The starting design is a helical minibinder of 82 residues, modelled against an SMI1/KNR4 family protein from Streptomycetaceae. It meets the target mainly through the end of helix 2, the following loop, and helices 3 and 4. All complexes here are computed, and every binding outcome is a prediction drawn from them rather than a measurement.

Target sequence: MKLNDLGPLMACRRDGGLSFDFDRFRADPALAALQWPDDVLRDFLFDHGDNGHFVDDYGDVDLCAITWKLETIPAGAFPTMPTGESDAGCIERYAADPVYWVKVRPPEIGRHWEDHGTWLRPPLLIDRRLLGPADSGLQVLEGRTRVGVLCGRLREQLRVAPAHQAWVGRP

Starting design: MLTEEERLERAKRRAERLIERYERARTEAEARIYAAEAFDILKRNFNFPYSHDELKNVIENGDIELLRFIMEVGRDNLRRAQ

Backbone model:
Amino acid sequence: MKLNDLGPLMACRRDGGLSFDFDRFRADPALAALQWPDDVLRDFLFDHGDNGHFVDDYGDVDLCAITWKLETIPAGAFPTMPTGESDAGCIERYAADPVYWVKVRPPEIGRHWEDHGTWLRPPLLIDRRLLGPADSGLQVLEGRTRVGVLCGRLREQLRVAPAHQAWVGRP
Amino acid sequence: MLTEEERLERAKRRAERLIERYERARTEAEARIYAAEAFDILKRNFNFPYSHDELKNVIENGDIELLRFIMEVGRDNLRRAQ
């Protein structure tokens, strides 16, 4: 099952706008084959699955081939981590002004960076072997703002923890 | 059939008009209606840095100052759009 196979669900999600909530989305029988954590379902499919640029990047990915695990990733891995083509330049844009991109979030986000040197909510990374054509290493699938903030803080020598939690999707 | 550039330009103009209506709204309820519509366009088309659940929560439960702050981020995001 591919993201492109979820067209009817994504049409319902799109037509409902902000009133179509995650609980309704989660309950759709089209998702019955997936054993994904709710956080991943929410951030991958619910939040981005009807976005045309996101679908251009990930529409052909076999969703059933992915195993998700919460992993700890060294801070130094993120500055060179690629994104999907539709996100080209986004990490650099966010990294250029990390203070602003924290300021626009709820205050607990900024406090978490101050107290722990990391994001409150883990981003999603995907093993590039799952993409076509297959390649090595991890790619930022979701959380470009958070990765950008991390990269910007590294450049400005602000507090950054040595390692960070991320949901990692592997074959 | 519209090109991707033409589609984005129409979306940008529509979002700008909704933000203007939000600013001119006479009631908080009216303002929240225009904000919700603007957020949907921003989220779908313009790399708006808030999740669906965050936007829904501020519309339904957020105070007017938080809503105003997020609308200003939306206006800034449109200004930066290519």

Binder residues Lys43, Asp53 and Glu54 form salt bridges with target Asp47, Arg42 and Arg105, respectively. Binder Pro49 rests on target Trp101, while binder Tyr50, Phe69 and Val73 gather around target Val104. Below, residues belong to the binder unless marked as the target's.

Round 1 puts valine in place of Pro49, phenylalanine in place of Leu55 and serine in place of Phe69, and is predicted to give a far better binder than the start. Val49 loses proline's backbone hydrogen bond to target Arg105 but lies against target Tyr94 as well as Trp101. Phe55 and Ser69 only graze the target. Valine's fit against the aromatic rings may explain the gain, though its effect is not isolated. This variant becomes the working design.

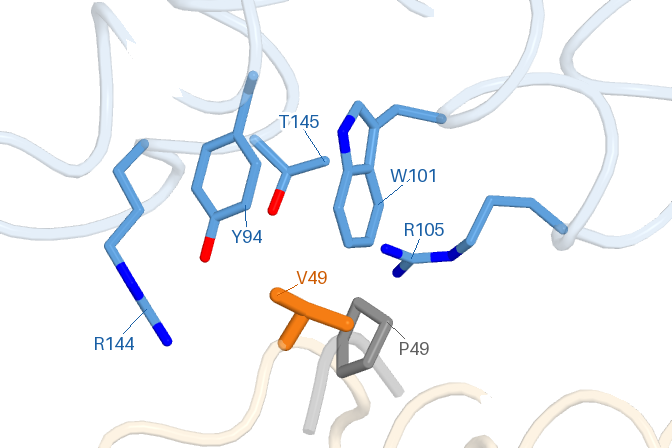
Valine in place of Pro49 near target Tyr94 and Trp101, with the old side chain gray, the new one orange and target residues blue. Here and below, any dashes link polar atoms that lie close in one sampled model; the text goes by what most predictions agree on, which may be fewer bonds.

In round 2, with phenylalanine in place of Arg44 and tyrosine in place of Asn77, predicted binding is weaker than for the working design. Phe44 still touches target Arg14 and Asp50 but loses the backbone hydrogen bonds to target Asn51 and Gly52. A new hydrogen bond from Tyr77 to target Tyr94 apparently does not compensate.

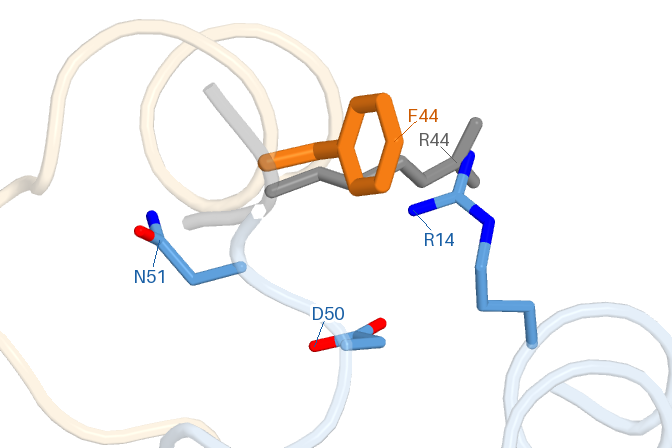
Phenylalanine in place of Arg44, near target Arg14, Asp50 and Asn51.

Round 3 introduces valine in place of Arg44, aspartate in place of Asn45 and proline in place of His52, and computed affinity falls sharply. No reliable binding arrangement emerges. Proline cannot reproduce histidine's hydrogen bond to target Arg13, and valine and aspartate may destabilize helix 2.

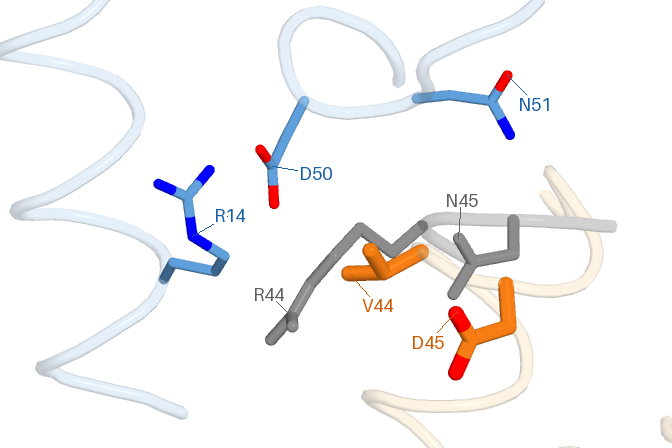
Valine in place of Arg44 and aspartate in place of Asn45, overlaid on the earlier pose near target Arg14, Asp50 and Asn51.

In round 4, leucine in place of Ile19, isoleucine in place of Lys56 and phenylalanine in place of Asn77 are predicted to leave binding essentially unchanged. Position 19 stays off the interface, Ile56 touches target Leu18 as lysine does, and Phe77 only brushes the target. The substitutions are not kept.

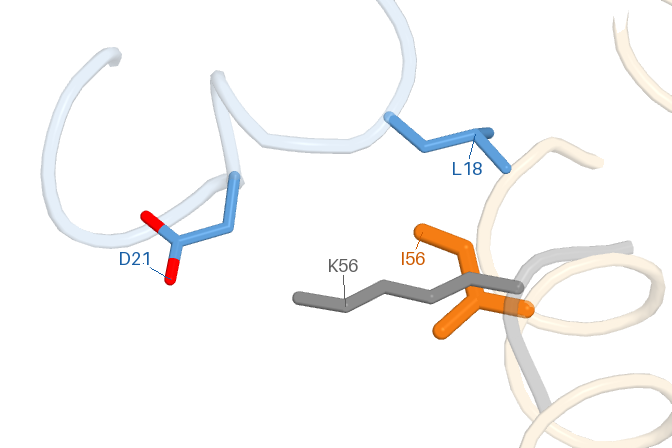
Isoleucine in place of Lys56, near target Leu18 and Asp21.

With aspartate in place of Asn47 and leucine in place of Val73 in round 5, modelled binding is about the same as for the working design. Asp47 trades hydrogen bonds to target Ser86, Asp87 and Arg144 for salt bridges with target Arg93 and Arg144 and a hydrogen bond to target Tyr94, perhaps an even exchange. Leu73 covers target Trp101 and Val104 as valine does. Neither is retained.

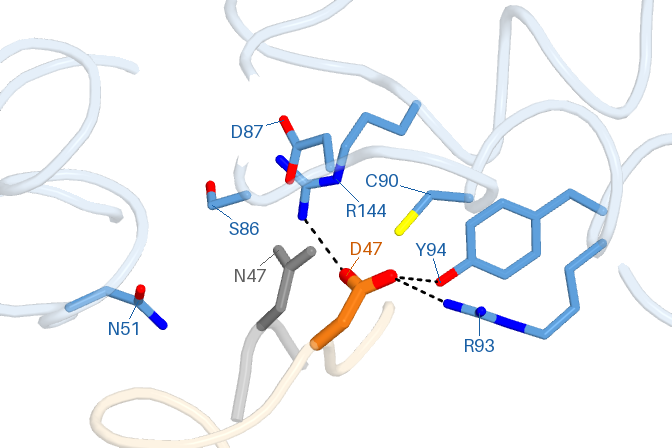
Aspartate in place of Asn47, near target Asp87, Arg93, Tyr94 and Arg144.

Round 6 brings tyrosine in place of both Lys43 and Glu54, and predicted affinity drops steeply. The binder cannot be placed with confidence, plausibly because neutral rings cannot maintain the salt bridges to target Asp47 and Arg105.

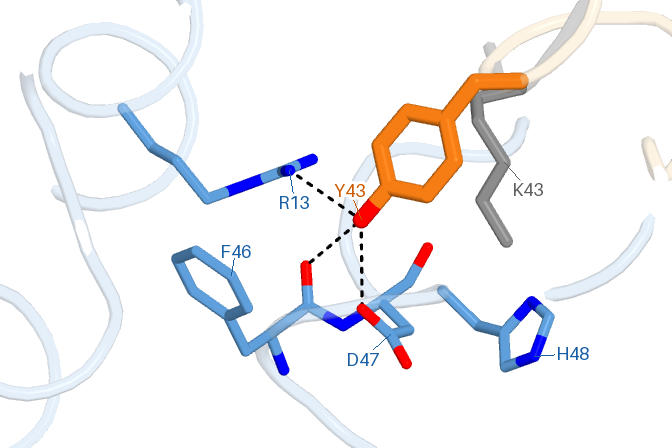
Tyrosine in place of Lys43, near target Phe46, Asp47 and His48.

In round 7, isoleucine in place of Leu8, tyrosine in place of Asn47 and proline in place of Leu66 are expected to make a much poorer binder. The complex is too uncertain to show new contacts. Proline may disturb helix 4 where leucine meets target Pro106, and tyrosine may be too bulky for asparagine's site.

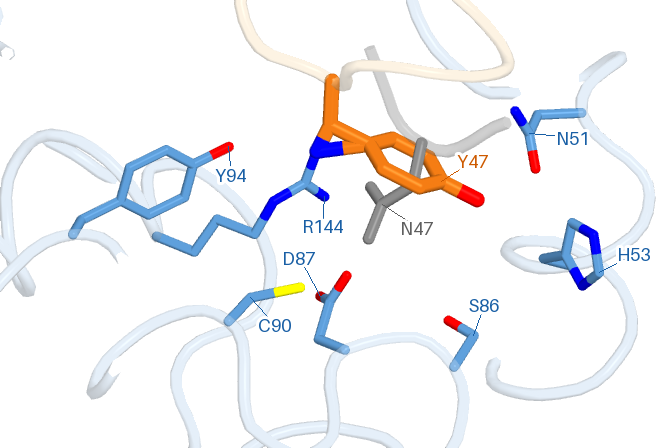
Tyrosine in place of Asn47, near target Ser86, Asp87, Cys90 and Arg144.

With asparagine in place of Tyr50 and valine in place of Lys56 in round 8, computed binding is far weaker, with no dependable pose. Tyr50 normally hydrogen-bonds to the backbone of target Val104 and lies along target Arg105, while Lys56 touches target Leu18. The shorter replacements may not reach these partners.

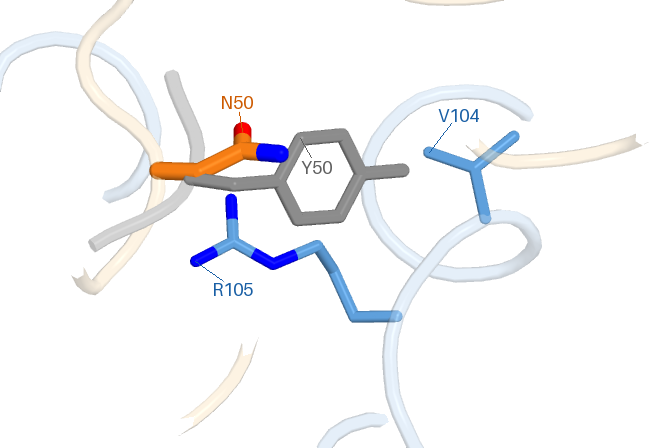
Asparagine in place of Tyr50, overlaid on the earlier pose near target Val104 and Arg105.

Round 9 introduces aspartate in place of Arg44 and glycine in place of Ser69, and modelled affinity falls greatly, leaving the binder's placement unresolved. Although aspartate removes a positive charge from beside target Arg14, it would bring a negative one near target Asp50. Glycine may also loosen helix 4.

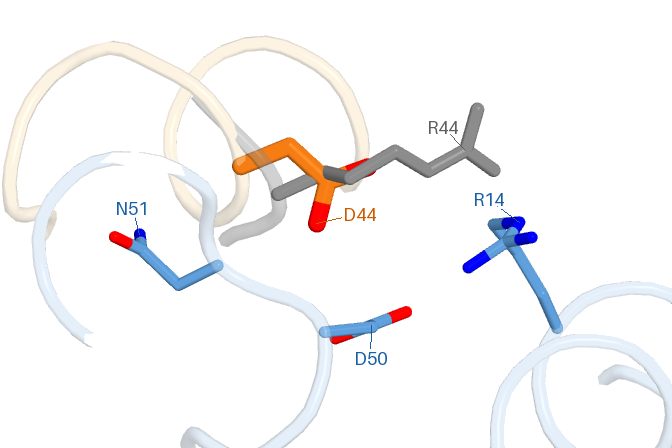
Aspartate in place of Arg44, near target Arg14, Asp50 and Asn51.

In round 10, tyrosine in place of Asp53 and phenylalanine in place of Lys56 are predicted to yield a far poorer binder. Tyr53 leans on target Arg42 without aspartate's salt bridge, and Phe56 reaches target Phe46 in addition to target Leu18. The added packing seems a poor exchange for the charged side chains.

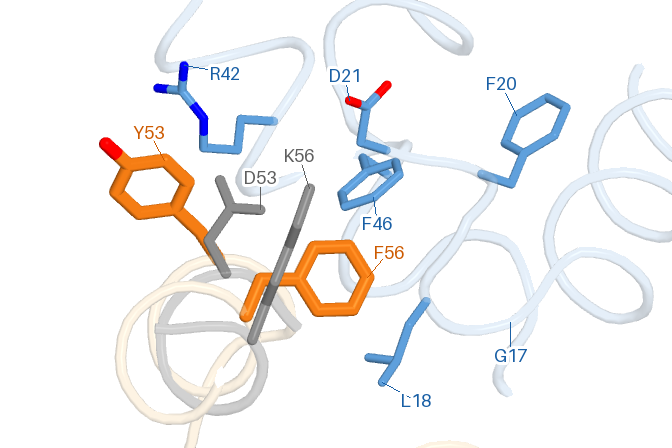
Phenylalanine in place of Lys56 and tyrosine in place of Asp53, near target Leu18, Asp21, Arg42 and Phe46.

Round 11 has isoleucine in place of Phe48, threonine in place of Val49 and lysine in place of Arg80, and expected binding is much weaker. No trustworthy complex results. Threonine has valine's shape but would bring a hydroxyl against target Tyr94 and Trp101, and isoleucine may shift the loop backbone that bonds to target Arg144.

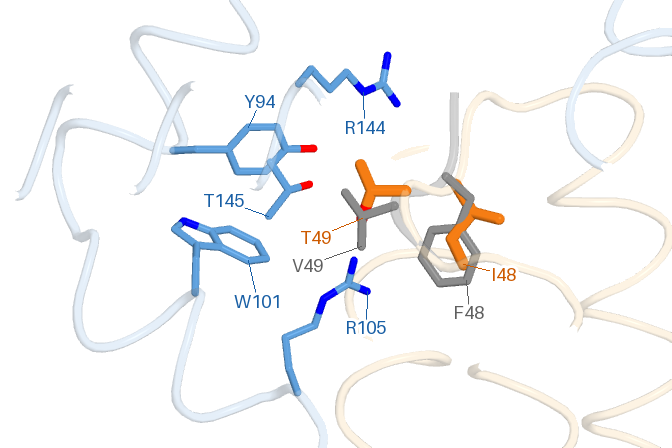
Threonine in place of Val49 and isoleucine in place of Phe48, near target Tyr94, Trp101 and Arg144.

With leucine in place of Arg44, proline in place of His52 and arginine in place of Gly62 in round 12, predicted affinity falls heavily and the pose is undetermined. Gly62 has no lasting target contact, so the likelier causes lie at positions 44 and 52, beside target Arg14 and Arg13, although the glycine could matter for folding.

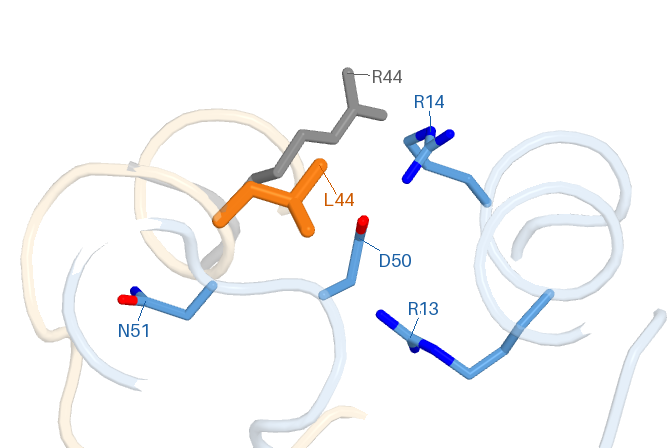
Leucine in place of Arg44, overlaid on the earlier pose near target Arg13, Arg14 and Asp50.

In round 13, leucine in place of Asn45 and aspartate in place of His52 are computed to make a much poorer binder. It docks differently, and neither new residue holds a target contact. In histidine's old site, aspartate would face target Asp47, and that repulsion may help displace the binder.

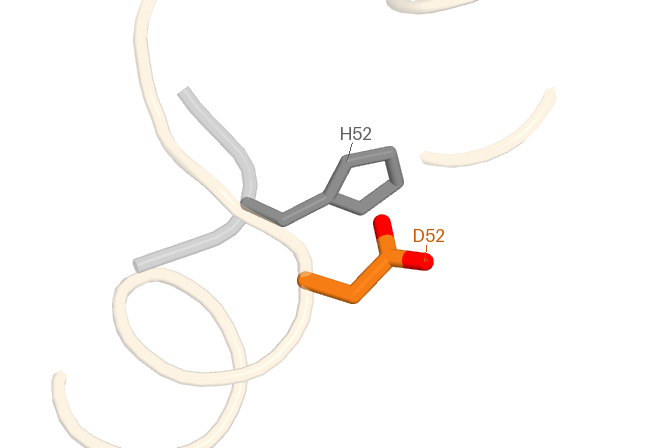
Aspartate in place of His52, with the old binder overlaid on the new pose and no target residue close enough to draw.

With leucine in place of His52 and methionine in place of Ile59 in round 14, predicted binding is weaker. Leu52 keeps the backbone hydrogen bond to target Asp47 and meets target Phe46, but loses the bond to target Arg13, which may account for the decline. Met59 gives up a marginal contact with target Leu18.

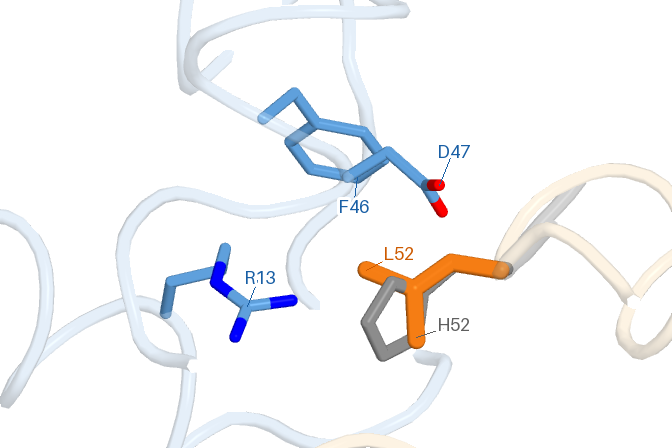
Leucine in place of His52, near target Arg13, Phe46 and Asp47.

Round 15 introduces glutamine in place of Lys43, serine in place of Phe48 and glutamate in place of Arg80, and computed affinity drops sharply, without a credible pose. Glutamine lacks the charge to pair with target Asp47, and losing the Phe48 ring may leave the loop less well supported.

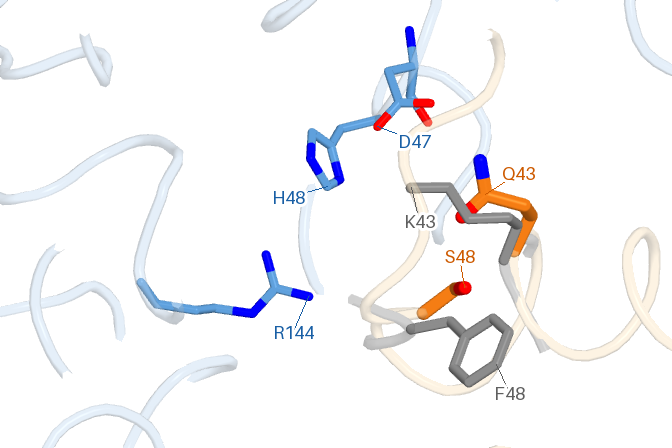
Glutamine in place of Lys43 and serine in place of Phe48, overlaid on the earlier pose near target Asp47, His48 and Arg144.

In round 16, valine in place of Arg44 and alanine in place of His52 are predicted to leave a far poorer binder, whose position is uncertain. These small side chains probably forfeit contacts with target Arg13, Arg14, Asp47 and Asp50. The round 1 variant remains the working design.

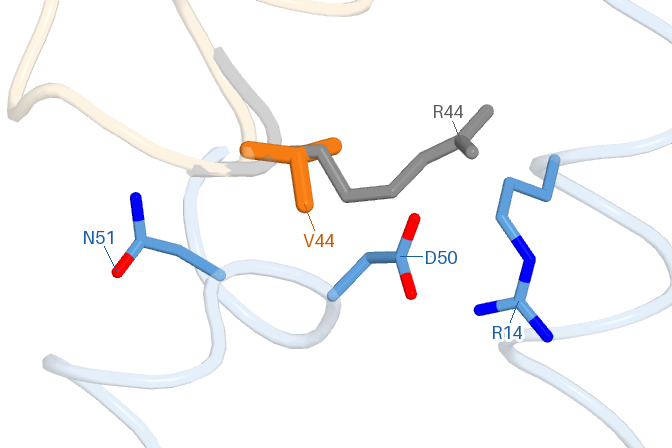
Valine in place of Arg44, overlaid on the earlier pose near target Arg14, Asp50 and Asn51.

With lysine in place of Glu4 and valine in place of Asn47 in round 17, modelled binding is stronger than for the working design. Glu4 has no stable partner in that design, whereas Lys4 forms a salt bridge with target Asp56. Val47 exchanges asparagine's hydrogen bonds for nonpolar contact with target Cys90, and Asn77 gains a hydrogen bond to target Arg93. Either substitution could be responsible, and both are kept.

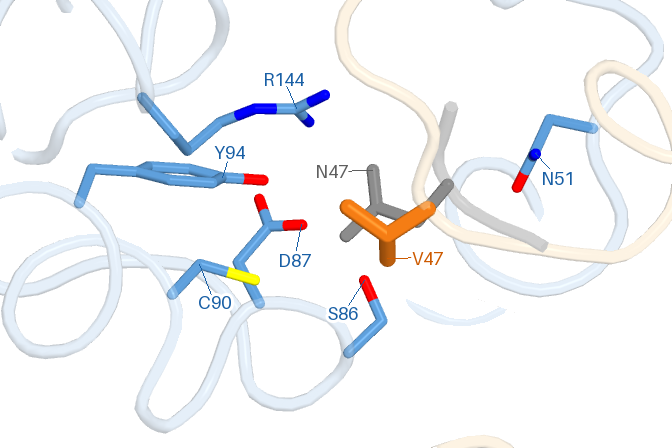
Valine in place of Asn47, near target Ser86, Asp87, Cys90 and Arg144.

The round 17 variant ranks highest overall and is predicted to bind far better than the start. It carries Lys4, Val47, Val49, Phe55 and Ser69.

Final design: MLTKEERLERAKRRAERLIERYERARTEAEARIYAAEAFDILKRNFVFVYSHDEFKNVIENGDIELLRSIMEVGRDNLRRAQ

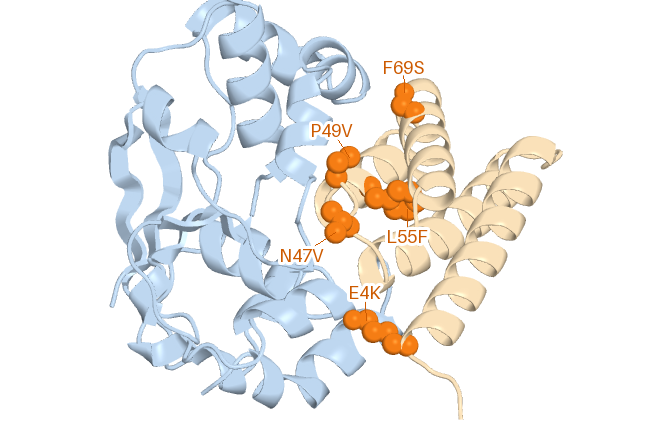
The whole final complex, with the target pale blue, the binder pale orange and side chains that differ from the start as orange spheres.

The predictions favor compact nonpolar contacts surrounded by matched charges, although each position's role is inferred from grouped substitutions. Valine suits position 49, against target Tyr94 and Trp101, and valine or leucine suits position 73, against target Trp101 and Val104. Position 47 accommodates asparagine or aspartate, with valine against target Cys90 in the best variant. The favored charges are lysines at 4 and 43 for target Asp56 and Asp47, and acidic residues at 53 and 54 for target Arg42 and Arg105.

The models also favor keeping Arg44 beside target Asp50, Tyr50 beside target Val104 and His52 beside target Arg13, since every variant replacing one of them ranks lower. They disfavor variants that trade salt bridges for aromatic rings, put aspartate at 44 or 52, replace Phe48, or introduce proline or glycine into the interface helices.